# Fitting a helical minibinder to a plant leucine-rich repeat protein

This site mixes nonpolar side chains with charged groups and backbone polar atoms, much of it on loops. A binder must cover the greasy parts while leaving the polar ones with partners or access to water. The target is a leucine-rich repeat-containing N-terminal plant-type domain-containing protein from flowering plants (Mesangiospermae), and the binder is a 94-residue helical miniprotein.

Target sequence: MTCRYIGPNNFSGTLPPELGNLVKLKTLYMDSCGLGGEIPSTFAKLTNMVNLWASDNPFSGKIPDFIGNWTQLTDLRFQGNSFEGPIPTSFSQLTSLSIL

Starting binder: DDEFTDDERDIAVLAFLAQLRDGNDRLLELAAKLGEEAGDPESKEFARILRRLRAYVRSGESLDDILDRLSDREMQIIARVWARFLSEEARAAQ

Backbone model:
Amino acid sequence: MTCRYIGPNNFSGTLPPELGNLVKLKTLYMDSCGLGGEIPSTFAKLTNMVNLWASDNPFSGKIPDFIGNWTQLTDLRFQGNSFEGPIPTSFSQLTSLSIL
Amino acid sequence: DDEFTDDERDIAVLAFLAQLRDGNDRLLELAAKLGEEAGDPESKEFARILRRLRAYVRSGESLDDILDRLSDREMQIIARVWARFLSEEARAAQ
Repeated sequence: MTCRYIGPNNFSGTLPPELGNLVKLKTLYMDSCGLGGEIPSTFAKLTNMVNLWASDNPFSGKIPDFIGNWTQLTDLRFQGNSFEGPIPTSFSQLTSLSIL
Repeated sequence: DDEFTDDERDIAVLAFLAQLRDGNDRLLELAAKLGEEAGDPESKEFARILRRLRAYVRSGESLDDILDRLSDREMQIIARVWARFLSEEARAAQ
């Protein structure tokens, strides 16, 4: 459960860009953590990601195109956020993905 | 309930290092308390780890470089001690 480490009580309510340096990360569960702002561009490096749960937060900006390069991704949950624009076309590369 | 997946451990350690870089006084209080109460090996090891990490932060090293210096064992100790501290704070805030 990630919220106690990265929620608003311990940070400014945004994802620290340094998380993008955990390049072996396969799973990040942060549903309902009170996190906002944009997904950091450093997350492009998390190409081993399998599960990303980020539902029910005030995340904003566009859903990052770089997620389409996460070829191991099978479960992406980002409903209940403030993202704008469409799901990136790069996601067509992710043939095993379940998006919620 | 101190078990962590590798991913949870890495996230907890990274969050801990970010708090240390930002000069979080409550983290320093934990370190002082555990160092003074050095009744068990894990608390002693955590205090030693924290002193070393503070020196790296003060020298201006990046969190990436600091993270690379930690062994899996050291990361596990940090994650366990930090998680207990945060759990106690959450309970006290209720």

Every structure and outcome here is a computational prediction of the interface, not a laboratory measurement. Each round edits the running best, initially the starting binder, and is compared with it. Residues belong to the binder unless assigned to the target.

1. Asp7→Glu/Glu8→Leu/Asp64→Glu is expected to hurt. In helix 1, Asp7 hydrogen-bonds to the backbone of target Lys26 and Thr27, and Glu8 grazes target Tyr5; in helix 4, Asp64 hydrogen-bonds to target Asn21. Longer acids may overshoot these partners, but the edited binder cannot be placed reliably, and no single edit can be blamed.

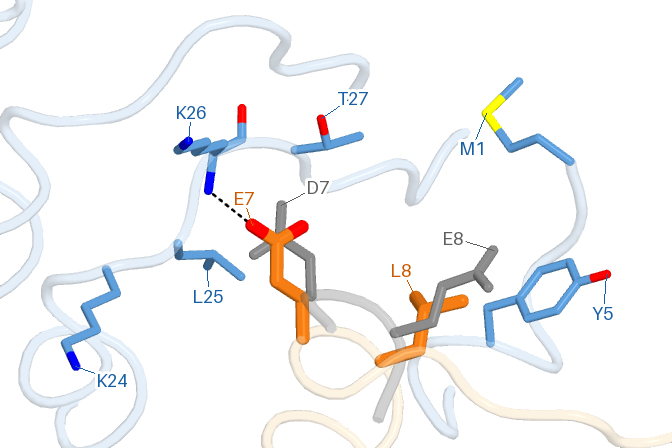
Asp7→Glu/Glu8→Leu near target Tyr5, Lys26 and Thr27, with old side chains gray, new ones orange and target residues blue. These views use one predicted model apiece and draw its polar contacts as dashes; the description keeps to bonds found in a majority of the models.

2. With Leu14→Tyr, the modelled interaction gets weaker. Leu14, in helix 1, lies against target Glu18, Leu19 and Leu22, whereas the tyrosine variant finds no dependable position. A rigid ring with a polar tip probably fits this space less well than an aliphatic chain.

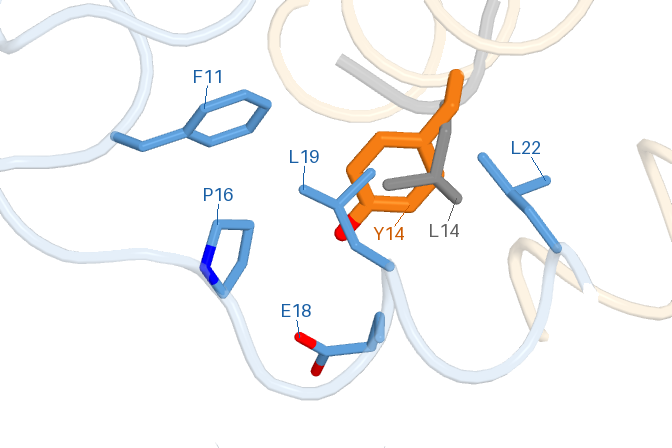
Leu14→Tyr beside target Glu18, Leu19 and Leu22.

3. Glu8→Trp/Ile11→Met/Leu14→Met is predicted to diminish binding sharply. Ile11, in helix 1, rests on target Ile6, Leu25 and Leu28. Replacing its branched shape, or adding bulk at position 8, may spoil the fit, but the resulting complex is too uncertain to separate the edits.

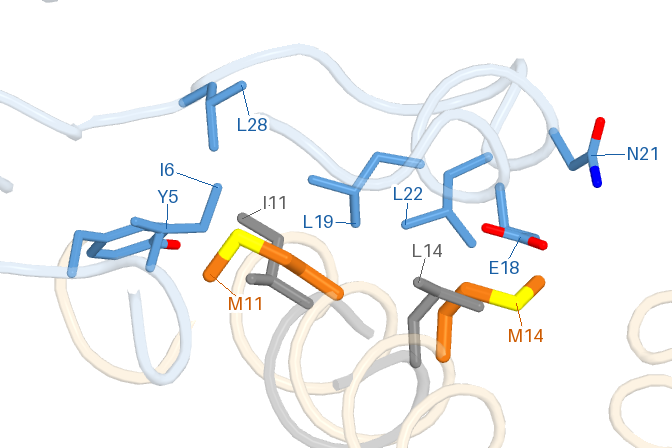
Ile11→Met/Leu14→Met among target Ile6, Leu19, Leu22 and Leu28.

4. Val13→Ala is expected to hurt. This helix 1 residue makes no lasting contact with the target, yet the model loses confidence in the complex. The contacts do not explain why.

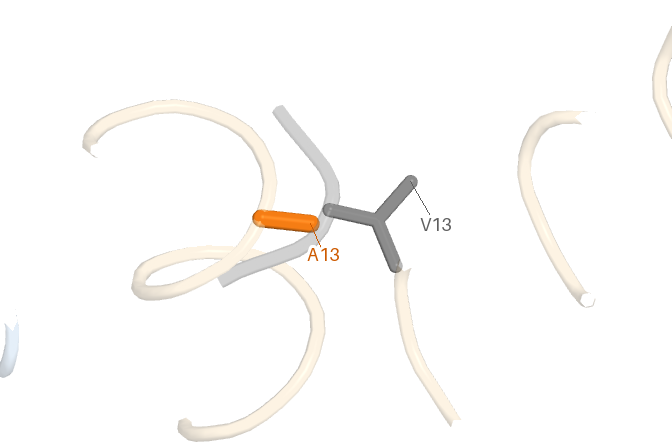
Val13→Ala, with no target residue close enough to draw.

5. The modelled interaction gets much weaker with Asp7→Glu/Arg21→Lys/Asp64→Gly. All three alter polar contacts: Asp7's backbone hydrogen bonds, Asp64's bond to target Asn21, and the salt bridge from Arg21, in helix 1, to target Glu18. No reliable arrangement emerges, suggesting that keeping the charges at 7 and 21 is not enough to preserve this interface.

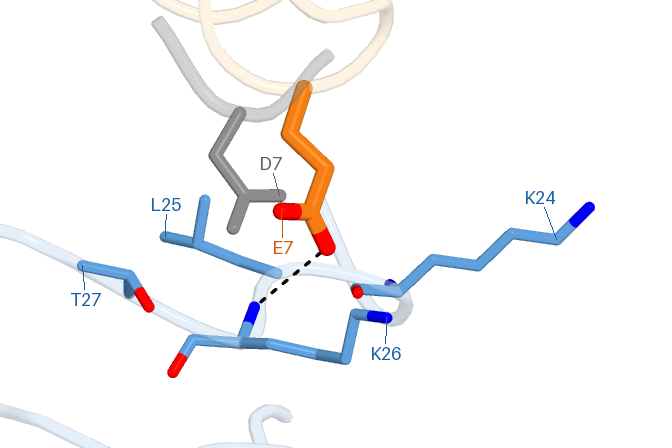
Asp7→Glu near target Leu25, Lys26 and Thr27.

6. Asp10→Glu is predicted to diminish binding. Asp10 leans from helix 1 onto target Leu22. The edit keeps the charge and adds a methylene, so length may be the difficulty, although the new placement is too doubtful to show it.

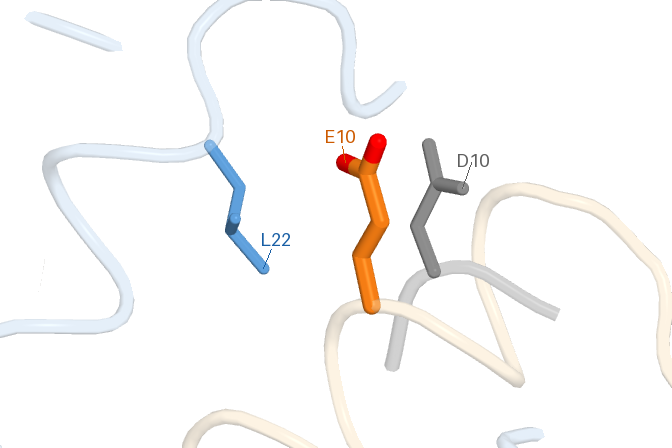
Asp10→Glu beside target Leu22.

7. With Ala15→Met, the modelled interaction gets stronger. Alanine touches target Phe11 from helix 1; methionine reaches target Ile6 and Pro16 instead. Ala18 shifts from target Phe11 to Pro16, Leu86 meets target Gly7, and Gln19 loses its hydrogen bond to the backbone of target Asn10. The long, flexible chain plausibly covers nonpolar surface that a methyl group cannot reach. This becomes the running best.

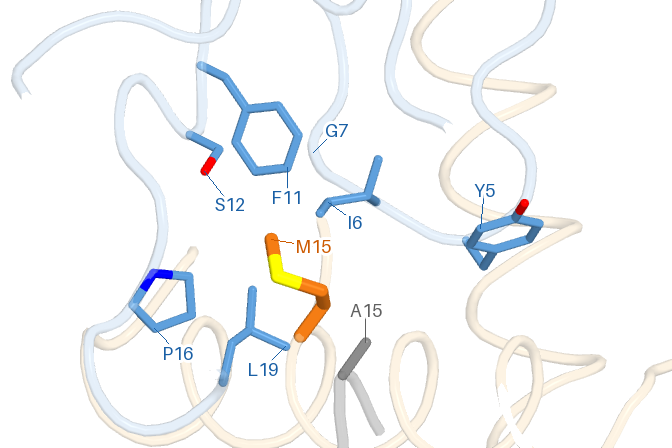
Ala15→Met among target Ile6, Phe11 and Pro16.

8. Met15→Leu/Ala18→Val/Glu29→Arg leaves predicted binding about the same. Leu15 retains target Ile6 and Pro16 and adds Asn9, Phe11 and Leu19. Val18, in helix 1, trades target Pro16 for Phe11 and Glu18, while position 29 in helix 2 stays off the interface. However, Leu63 leaves target Glu18 and Leu86 leaves target Gly7, so gains and losses may cancel. The running best stands.

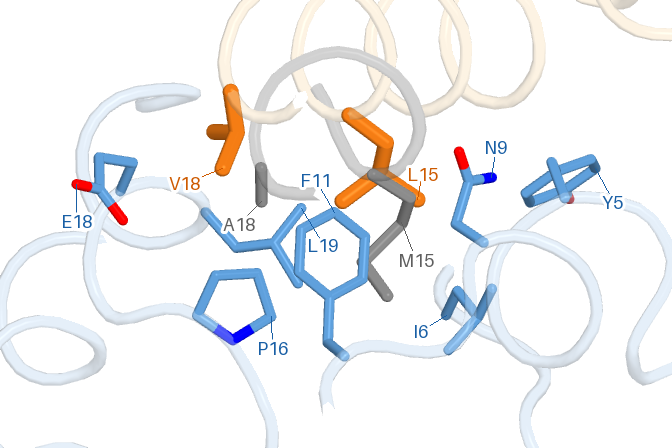
Met15→Leu/Ala18→Val near target Ile6, Phe11, Pro16 and Glu18.

9. Glu8→His/Ile11→Lys/Gln19→Arg is expected to hurt badly. Beforehand, Glu8 touches target Tyr5, Gln19 touches target Phe11, and Ile11 sits among target Tyr5, Ile6, Leu25 and Leu28. Afterwards, no trustworthy complex appears. Burying lysine's charge among those side chains is a likely cost, though it is not tested alone.

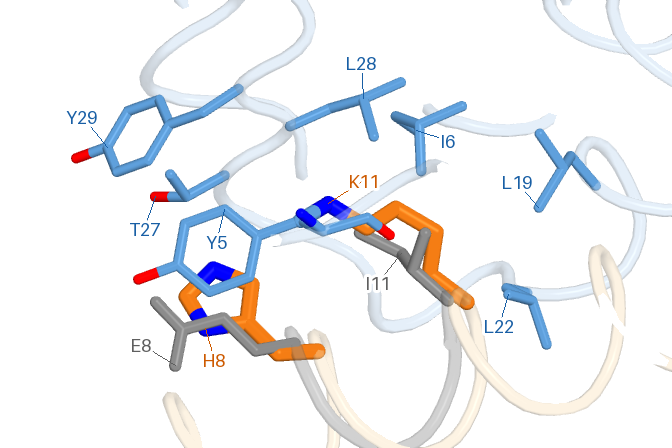
Glu8→His/Ile11→Lys near target Tyr5, Ile6 and Leu28.

10. Leu14→Met/Ala18→Val/Ala83→Gln is predicted to boost binding greatly. Met14 keeps leucine's partners, and Val18 adds target Glu18 to its contact with target Pro16. In helix 5, where alanine only brushes target Arg4, Gln83 hydrogen-bonds to that residue's backbone and lies against target Tyr5. Glu8 also gains a hydrogen bond to target Tyr5, although Ile11 loses target Ile6. Fuller packing and new polar pairing may both contribute. All three edits are carried forward, including the Met14 that accompanied a loss in round 3.

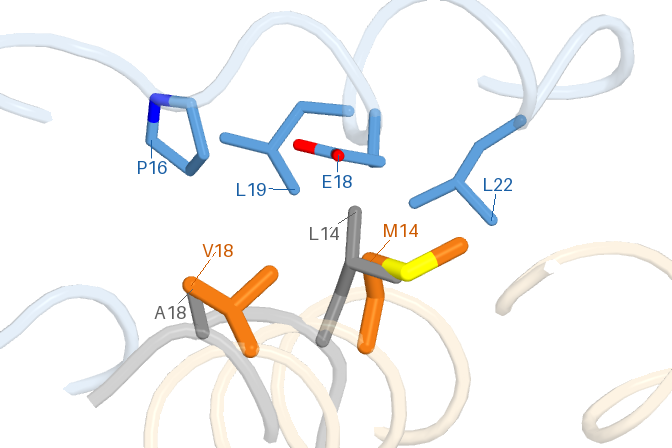
Leu14→Met/Ala18→Val beside target Pro16, Glu18, Leu19 and Leu22.

11. With Ala12→Gly/Met15→Ala/Asp64→Pro, the modelled interaction gets far weaker. Position 15 retreats from target Ile6, Pro16 and Leu19 to Phe11. Pro64 still touches target Asn21, without the hydrogen bond, and Gly12 skims target Tyr5 as alanine did. Ile11 loses target Leu28, and Trp82 loses its bond to the backbone of target Tyr5. Round 7 implicates the shortening at 15, and glycine may also loosen helix 1.

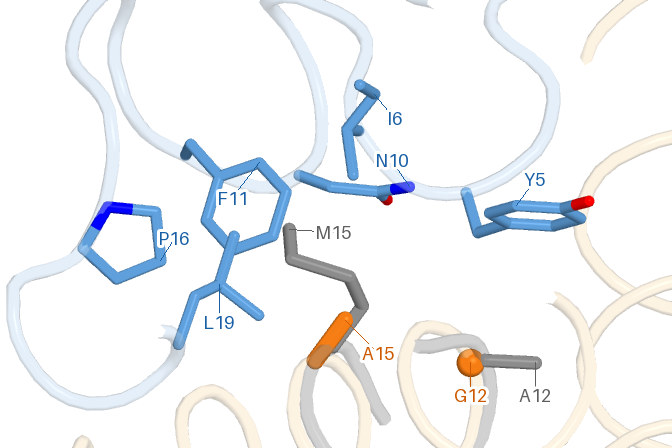
Ala12→Gly/Met15→Ala near target Tyr5, Ile6, Phe11 and Pro16.

12. Val13→Ala/Met15→Arg/Asp64→His is predicted to diminish binding steeply. Arg15 keeps target Ile6 but abandons Pro16 and Leu19 for Tyr5 and Gly7, hydrogen-bonding to the glycine's backbone. His64 hardly reaches target Asn21, and both Glu8 and Trp82 lose their bonds to target Tyr5. Length without nonpolar character seems insufficient at 15, though Ala13, still away from the target, was also unfavorable alone.

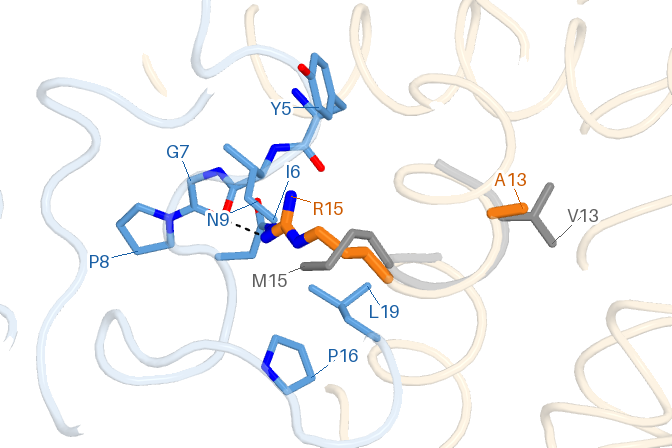
Val13→Ala/Met15→Arg near target Ile6, Gly7, Pro16 and Leu19.

13. Leu63→Pro/Asp64→Pro/Ser87→Asp is expected to help. In helix 4, Pro63 keeps leucine's contact with target Glu18, and Pro64 gives up the hydrogen bond to target Asn21 but rests on both target residues. Position 87, in helix 5, has no persistent partner before or after. The prolines may stiffen this segment, but credit cannot be divided, and Pro64 was also part of round 11's loss. All three edits join the running best.

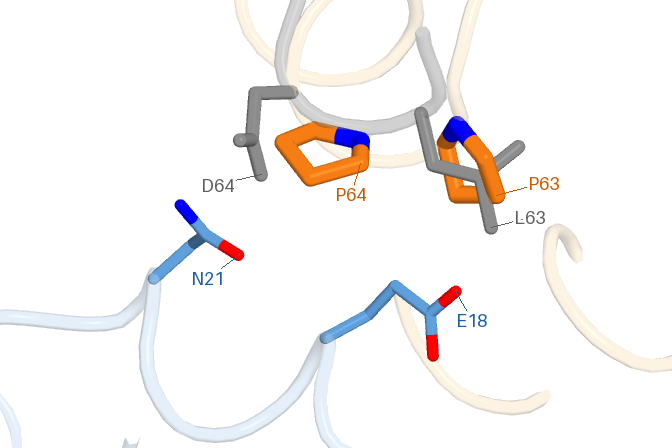
Leu63→Pro/Asp64→Pro beside target Glu18 and Asn21.

14. Asp7→Tyr weakens the modelled interaction. The ring lies against target Leu25 and Thr27, but the hydrogen bonds to the backbone of target Lys26 and Thr27 disappear. Packing apparently cannot replace a short carboxylate that suits those backbone groups.

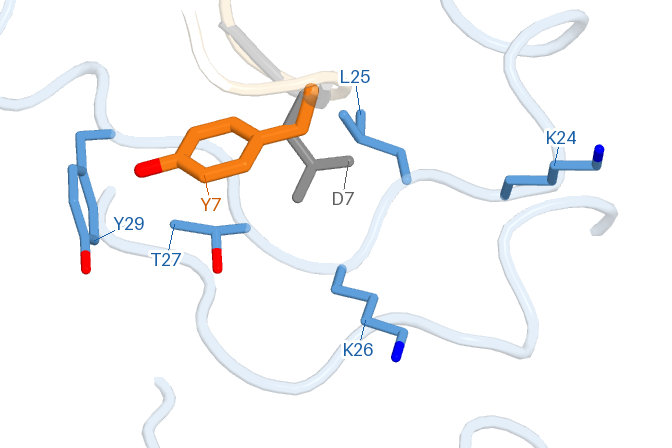
Asp7→Tyr beside target Leu25, Lys26 and Thr27.

15. Gln83→Ser is expected to hurt. In the running best, Gln83 now only grazes target Arg4 and Tyr5. Serine hydrogen-bonds to and packs against that tyrosine, as Met15 also comes to touch it, and Asp87 gains a salt bridge to target Arg4. Yet Glu8 and Ile11 stop packing against target Tyr5, and Trp82 loses its bond to that residue's backbone. The new contacts seem to cost more valuable ones.

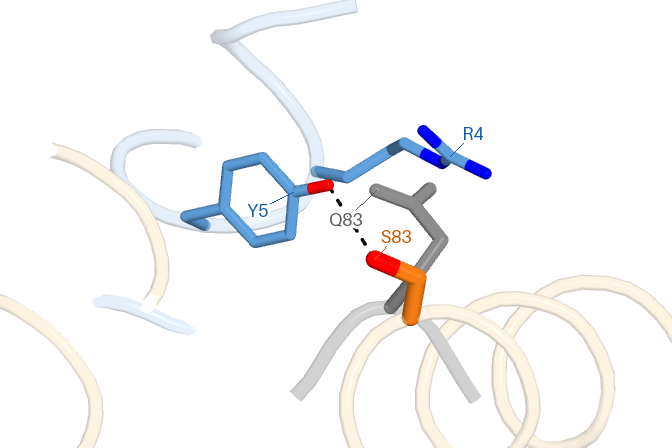
Gln83→Ser beside target Arg4 and Tyr5.

16. The modelled interaction gets much weaker with Asp7→Trp/Arg26→Ile/Glu89→Val. Trp7 spreads over target Thr2, Thr27, Leu28 and Tyr29 but forfeits aspartate's backbone bonds, echoing round 14. Position 26 in helix 2 loses its faint contact with target Phe11, from which position 89 in helix 5 and nearby Phe85 also withdraw. Gln83 regains its bond to the backbone of target Arg4, but Trp82 and Leu86 release target Tyr5. The damage is probably shared between these regions.

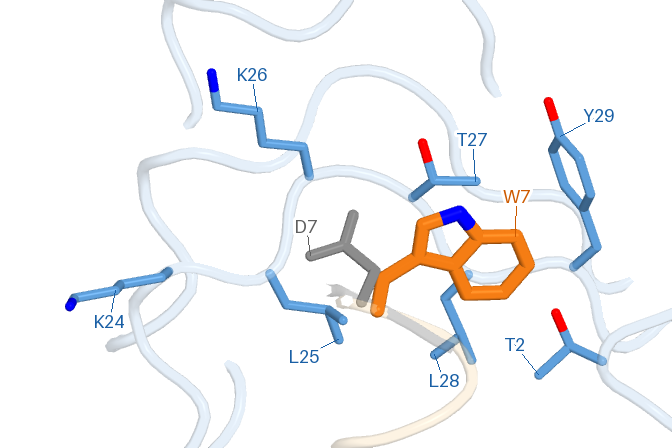
Asp7→Trp near target Thr2, Lys26, Thr27, Leu28 and Tyr29.

The best design overall comes from round 13 and combines Leu14→Met/Ala15→Met/Ala18→Val/Leu63→Pro/Asp64→Pro/Ala83→Gln/Ser87→Asp. Its interface is confidently modelled, and it is predicted to bind far more strongly than the starting binder.

Final binder: DDEFTDDERDIAVMMFLVQLRDGNDRLLELAAKLGEEAGDPESKEFARILRRLRAYVRSGESPPDILDRLSDREMQIIARVWQRFLDEEARAAQ

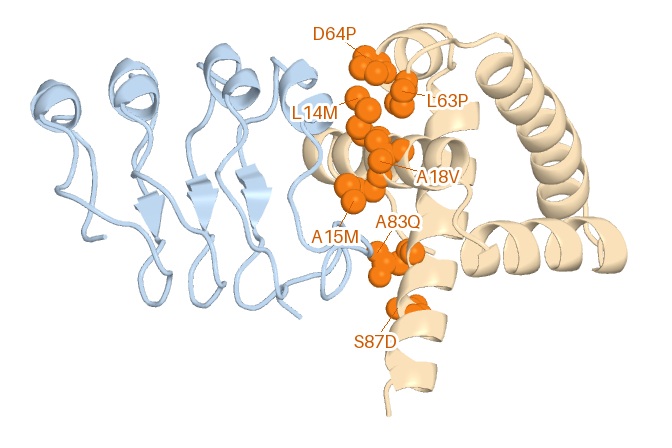
The final complex, with the target pale blue, the binder pale orange and side chains that differ from the start as orange spheres.

For this target, the predictions favor an aliphatic face on helix 1: Ile11 against target Leu25 and Leu28, methionine or leucine at 14 against target Leu19 and Leu22, and a substantial nonpolar chain at 15 reaching target Ile6 and Pro16, with Val18 alongside. Around that face they favor Asp7 for the target backbone, a short Asp10, Glu8 bonded to target Tyr5 and Arg21 paired with target Glu18. In the best model, Pro63 and Pro64 sit by target Glu18, while Trp82, Phe85, Leu86 and Glu89 cover target Phe11; glutamine is preferred to serine at 83.

The predictions argue against aromatic rings at 7 or 14, lengthening Asp10, shrinking Val13 or Met15, and new contacts that displace those around target Tyr5. Positive charge at 11 or 15 also looks unfavorable, although that evidence comes only from combined edits.